The binder covers a surface of helices and loops where nonpolar side chains and exposed backbone lie among charged residues. This surface belongs to an RNA polymerase sigma factor 70 region 4 type 2 domain-containing protein from a marine sediment metagenome.

Target sequence: MTERATLSQPFTPAEERAVTLLAEGLTYRELAEAIGITERTARAHITNAGAKIPGDQPLQVRVVTWFRGGNTWLPPVK

Starting design, a 68-residue minibinder: SRRRLRRERGISIFLETAEEIMRKYEEAVRRGDEDVTRKDLEDDIEDAWNDIMDKVEAEEAEEERRAA

Nothing here is measured in a lab: the structures are modelled, and each outcome is called from the predicted interface. Substitutions are always in the binder, and each step is made from and compared with the current lead, initially the starting design.

## Step 1

Under E8M, S12D and E46D, predicted binding is improved, and this variant becomes the current lead. On the binder's first helix, Met8 gives up the salt bridge to target Arg68, and Asp12 takes it over. On the second, the shorter Asp46 keeps the bridge to target Arg43 and adds a hydrogen bond to Gln60. That bond may help, but no substitution is isolated.

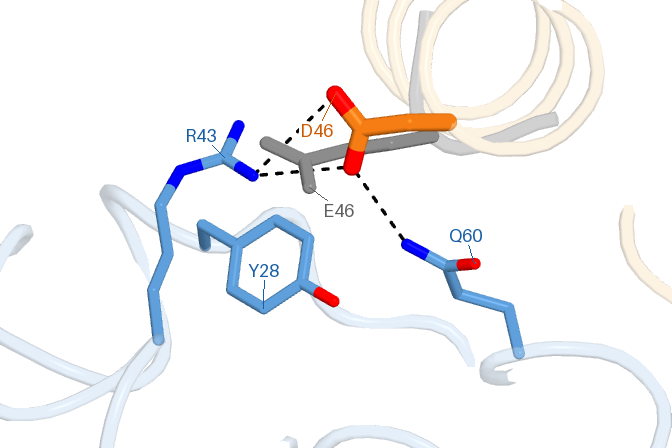
E46D beside target Tyr28, Arg43 and Gln60, with the old side chain gray, the new one orange and target residues blue. Dashes in these pictures mark polar contacts in a single prediction; the text goes by what most predictions agree on, which may be fewer bonds.

## Step 2

Between the current lead and the R3M, D46W variant, the better predicted binder is the lead. Position 3 stays clear of the target. Trp46 lies against target Tyr28 and Arg43 but loses the salt bridge and the Gln60 hydrogen bond, which its bulk apparently cannot replace.

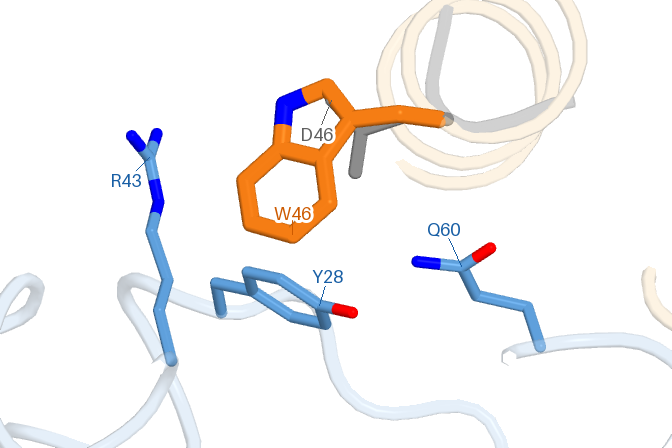
D46W beside target Tyr28, Arg43 and Gln60.

## Step 3

Modelled binding places M22L with E57I about level with the current lead, which stays. Leu22 loses touch with target Pro58. Ile57 rests against target Thr27 and Glu30, shedding both a salt bridge to Arg29 and a likely repulsion from Glu30. These changes may cancel.

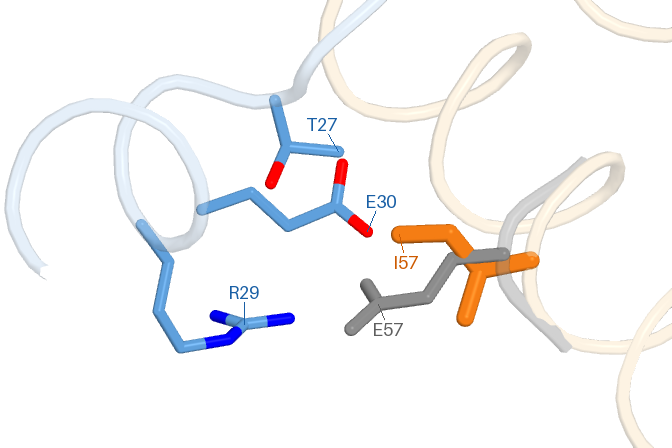
E57I beside target Thr27, Arg29 and Glu30.

## Step 4

Given R7Q, I11V and R38E, the binder is expected to bind far worse, and the current lead stands. Gln7 loses the arginine's hydrogen bond to the target's Gly25 backbone and its salt bridge to Glu30. Val11 shifts from the target's Ala23–Gly25 stretch to Arg68. Glu38 abandons the target's Asp56–Gln57 loop, where an acid is a poor match for Asp56 and backbone carbonyls.

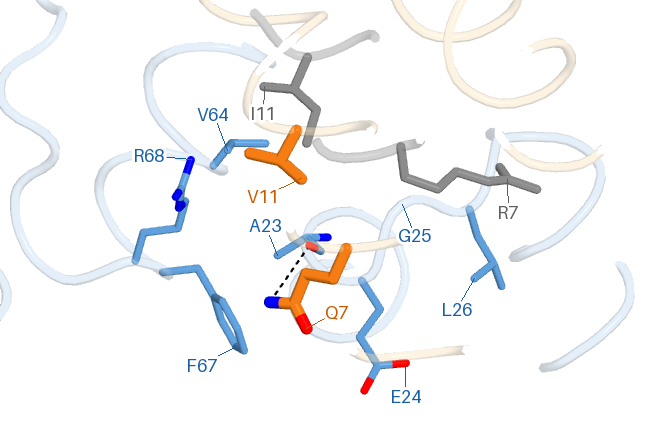
I11V and R7Q beside target Ala23, Glu24, Gly25 and Arg68.

## Step 5

The R7E, E42W variant has far weaker predicted binding than the current lead and is dropped. The model cannot place it reliably, so its contacts are unknown. Plausibly, Glu7 repels target Glu30, while Trp42 cannot accept the hydrogen bond that glutamate takes from the target's Leu59 backbone.

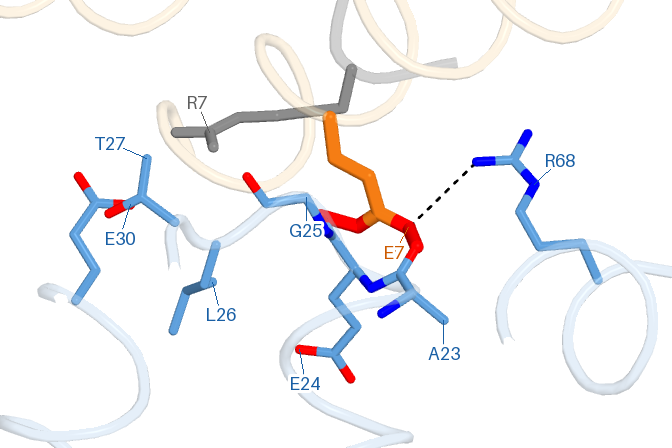
R7E beside target Glu24, Gly25 and Glu30.

## Step 6

The computed effect of M8E and R38I on target engagement is a large reduction, so neither is kept. Position 8 only grazes target Arg68 either way. Ile38 cannot hydrogen-bond to the target's Asp56 and Gln57 backbone or pair with the Asp56 side chain, the likelier cause. New contacts from binder Asp46 and Asn50 to target Tyr28 do not compensate.

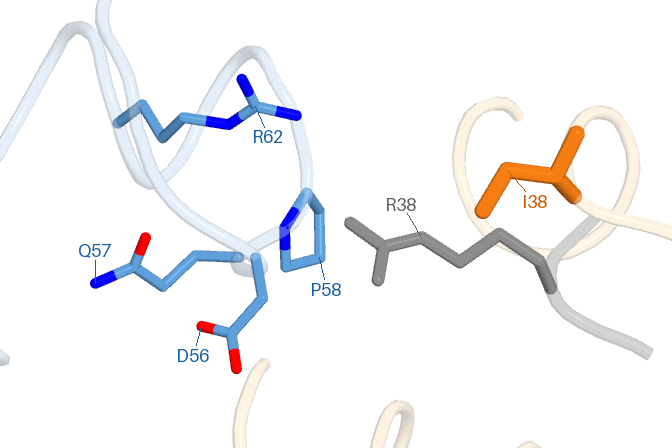
R38I beside target Asp56, Gln57, Pro58 and Arg62.

## Step 7

Under R7M, I45T and E57M, predicted binding is impaired, and the current lead remains. The methionines merely brush the target, without the earlier salt bridges to its Glu30 and Arg29 or the hydrogen bond to Gly25. Thr45 keeps target Pro58 but loses Gln60 and Val61. Since another uncharged residue at 57 is tolerated in step 3, suspicion falls on the other substitutions.

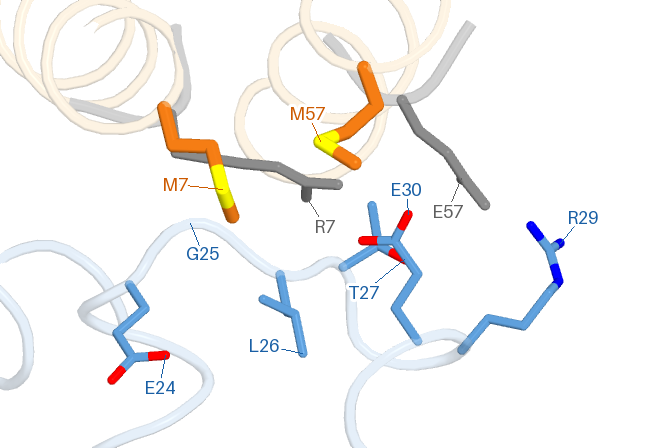
R7M and E57M beside target Gly25, Arg29 and Glu30.

## Step 8

Between the current lead and the I45V, D54T variant, the better predicted binder is the variant, which takes over as lead. Val45 still meets target Pro58 but no longer reaches Gln60 or Val61. Thr54 skims target Thr27 and loses a faint contact with Arg29. The contacts do not explain the gain.

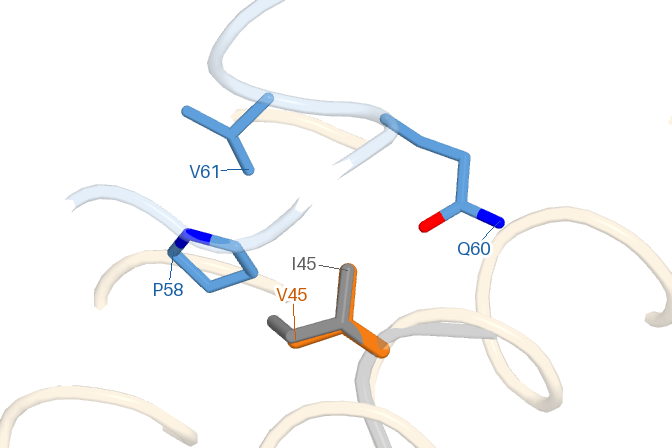
I45V beside target Pro58, Gln60 and Val61.

## Step 9

Modelled binding places D12S with F14W far below the current lead, which is retained. Ser12 drops the salt bridge to target Arg68. Trp14 adds target Val64 to the Gln60 and Val61 contacts, but binder Leu15 loses Val64 and binder Asp46 loses its bond to Gln60. The larger ring may be crowding its neighbours.

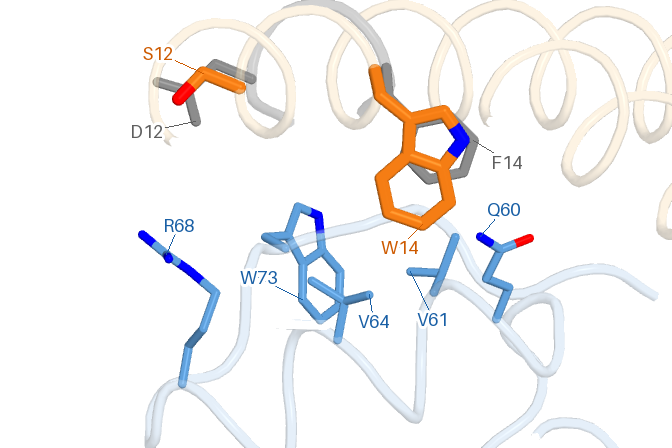
F14W and D12S beside target Gln60, Val61, Val64 and Arg68.

## Step 10

Given R7N and V45H, the binder is expected to bind far worse, and both are discarded. The short, neutral Asn7 hydrogen-bonds to the target's Glu24 backbone instead of Gly25 and has no bridge to Glu30. His45 still touches target Pro58, though a polar ring may suit that nonpolar spot poorly.

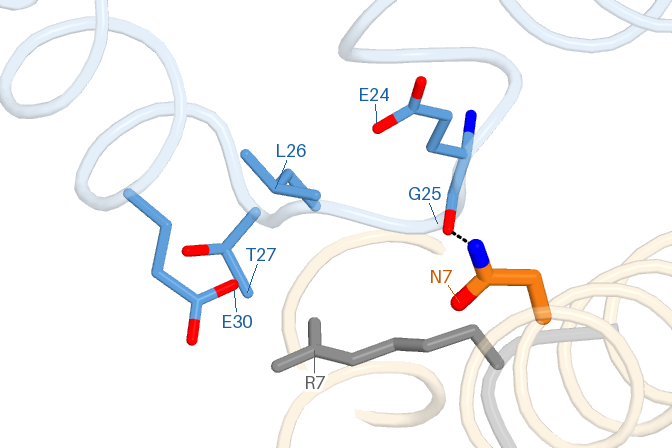
R7N beside target Glu24, Gly25 and Glu30.

## Step 11

The I11V, E16R variant has predicted binding roughly on par with the current lead and is not adopted. Val11 trades target Glu24, Gly25 and Arg68 for nonpolar contact with Val64, while position 16 stays off the interface. This tolerance suggests that the arginine substitutions drive the loss in step 4.

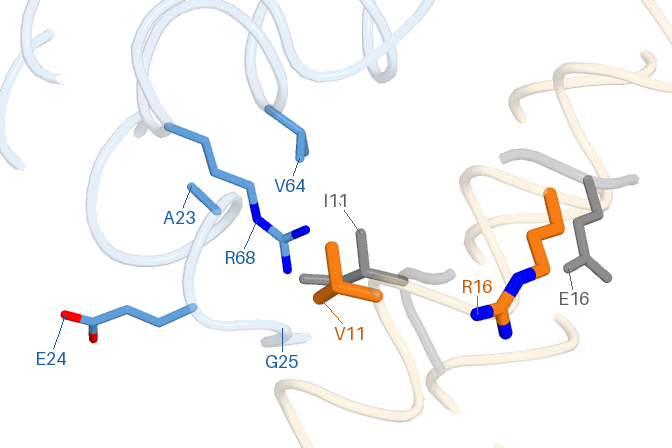
I11V and E16R, shown with target Glu24, Gly25, Val64 and Arg68.

## Step 12

The computed effect of L15H, R38K and E57D is a large drop in binding, leaving the current lead in place. His15 leaves target Val64 for Trp73. Asp57 loses the bridge to target Arg29 yet remains near the like-charged Glu30, and binder Arg7 loses its bond to Gly25. Lys38 stays positive but hardly reaches target Asp56, suggesting that this loop needs arginine's broad hydrogen-bonding group as well as its charge.

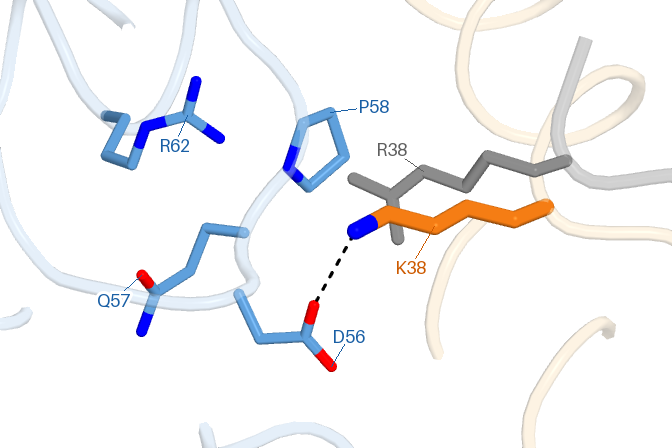
R38K beside target Asp56, Gln57, Pro58 and Arg62.

## Step 13

Under R7Q, V45F and D46Q, predicted binding is severely impaired, and the variant is set aside. No dependable binding arrangement emerges, so any explanation is tentative. The glutamines remove the charges that pair with target Glu30 and Arg43, and Phe45 may be too bulky beside target Pro58.

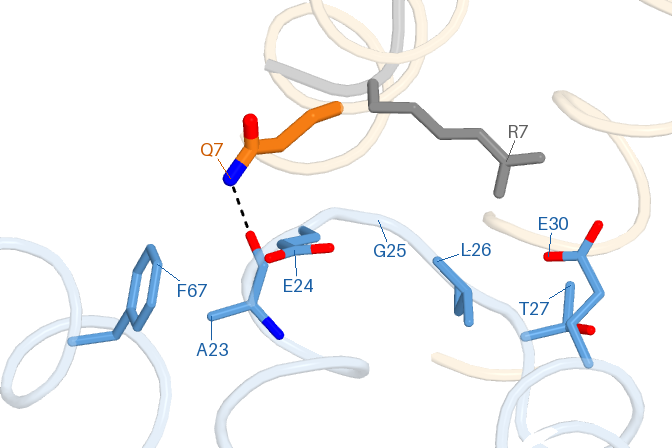
R7Q beside target Glu24, Gly25 and Glu30.

## Step 14

Between the current lead and the D12R, T17A, V36A variant, neither is clearly the better predicted binder, so the lead stays. Positions 17 and 36 lie off the interface. Arg12 forfeits the bridge to target Arg68 but reaches the target's C-terminal tail, hydrogen-bonding to the Leu74 backbone and touching Pro76 and Val77. Binder Leu5 and Met8 also meet the tail, perhaps offsetting the loss.

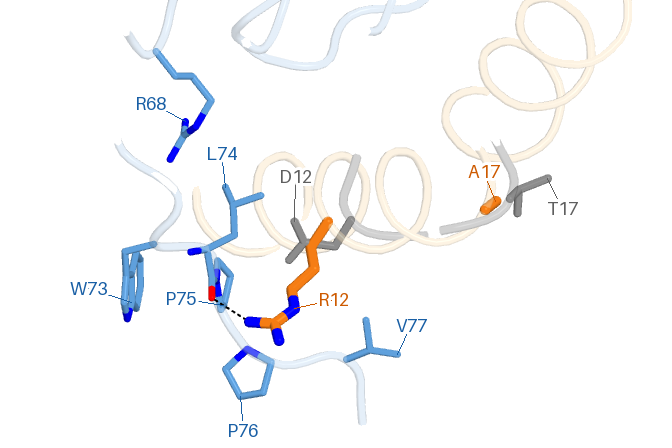
D12R and T17A, shown with target Arg68, Leu74, Pro76 and Val77.

## Step 15

Modelled binding places M8Q with D46I below the current lead, and neither carries forward. Gln8, like methionine, only brushes target Arg68. Ile46 touches target Arg43 without a salt bridge and cannot bond to Gln60, while binder Arg38 loses its bridge to target Asp56. As in step 2, an acid seems to suit position 46 better.

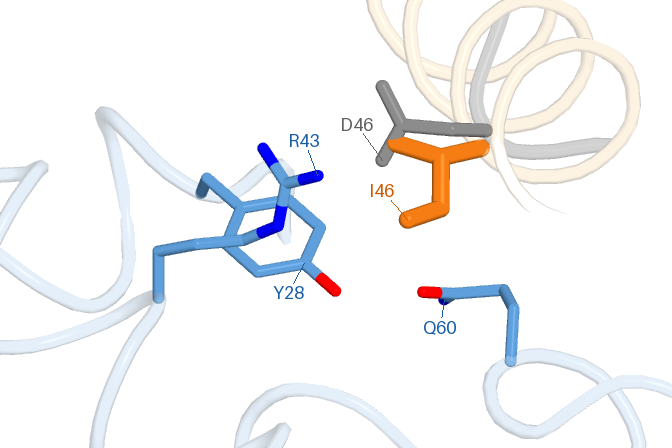
D46I beside target Tyr28, Arg43 and Gln60.

## Step 16

Given M22W and E42V, the binder is expected to bind worse, so the current lead holds. Trp22 spreads beyond target Pro58 to Asp56, Gln57 and Trp73. However, Val42 loses target Pro58 and the Leu59 backbone hydrogen bond, and binder Arg38 loses its bridge to Asp56. The added surface apparently does not repay these losses.

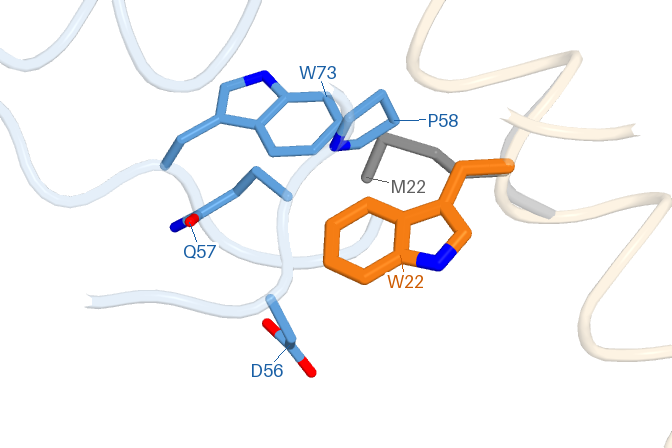
M22W beside target Asp56, Gln57, Pro58 and Trp73, with the old binder laid onto the new pose.

## Step 17

The R7W, V45I variant has far weaker predicted binding than the current lead and is not kept. Trp7 bonds to the target's Ala23 backbone and lies along Glu24, Gly25 and Arg68, without a bridge to Glu30. Ile45 regains target Gln60. The binder shifts, and its Arg38 loses the bridge to target Asp56. Because earlier leads carry Ile45, Trp7 is the stronger suspect.

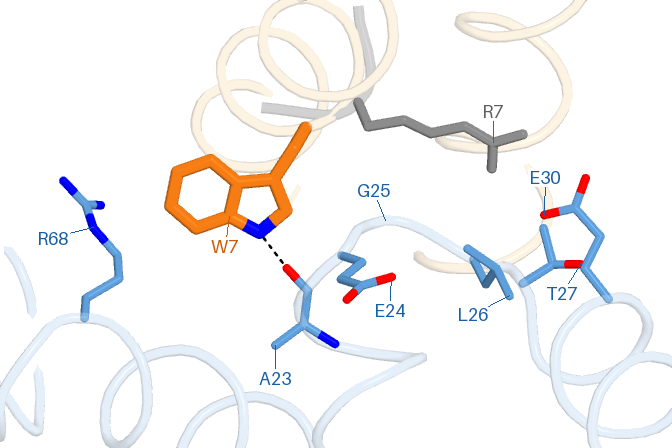
R7W beside target Ala23, Glu24, Gly25, Glu30 and Arg68.

## Step 18

The computed effect of D12N, D44A and W49R is a steep fall in binding, and the current lead is unchanged. Asn12 reduces the salt bridge with target Arg68 to a hydrogen bond, and position 44 makes no lasting contact. Arg49 keeps the tryptophan's bond to the target's Leu26 backbone and adds bonds to the Leu22 backbone and Gln60, but loses Gly25, Tyr28 and Val64. This partly nonpolar patch probably prefers a broad aromatic ring.

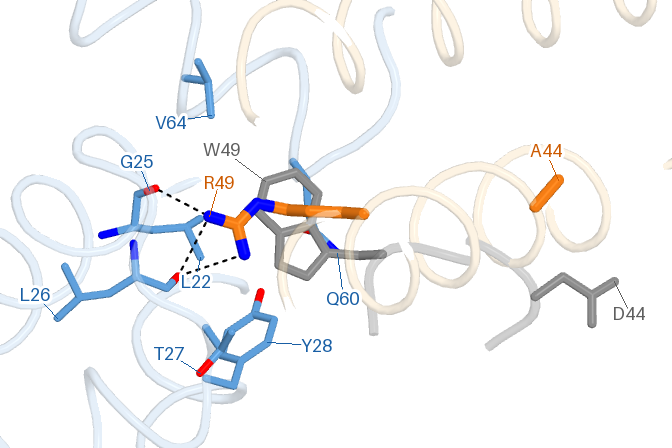
W49R and D44A, shown with target Leu22, Gly25, Leu26, Tyr28, Gln60 and Val64.

## What the target wants

The best design overall comes from step 8 and carries E8M, S12D, I45V, E46D and D54T. It is predicted to bind better than the start, with a confidently modelled interface.

Final sequence: SRRRLRRMRGIDIFLETAEEIMRKYEEAVRRGDEDVTRKDLEDDVDDAWNDIMTKVEAEEAEEERRAA

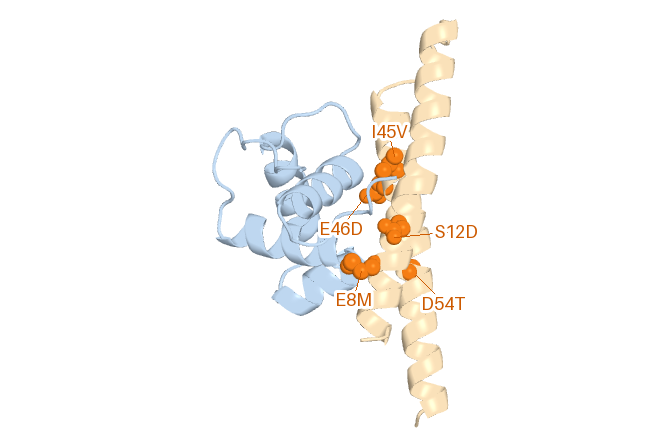
The whole final complex, with the target pale blue, the binder pale orange and side chains that differ from the start as orange spheres.

Because substitutions always come in groups, preferences at single positions are inferences. The predictions most consistently favor arginine at binder positions 7 and 38, each combining backbone hydrogen bonding with a salt bridge: Arg7 at target Gly25 and Glu30, and Arg38 at target Asp56 and Gln57. Every variant replacing either fares worse, even one with lysine at 38.

They also favor Asp46 facing target Arg43 and Gln60, and Glu42 against the target's Leu59 backbone. Position 12 is served by aspartate paired with target Arg68 or, about equally, by arginine reaching the tail. For nonpolar contact, they favor Trp49 across target Leu22, Tyr28 and Val64, Phe14 and Leu15 along the target's Gln60–Val64 stretch, and a compact Val45 at target Pro58.

Binder positions 11, 22 and 57 appear to tolerate valine, leucine and isoleucine, respectively. The predictions argue against removing the charge at 46, putting rings at 45, or adding tryptophan at 14, 22 or 42, and against gaining contact area at the expense of well-placed salt bridges and backbone hydrogen bonds.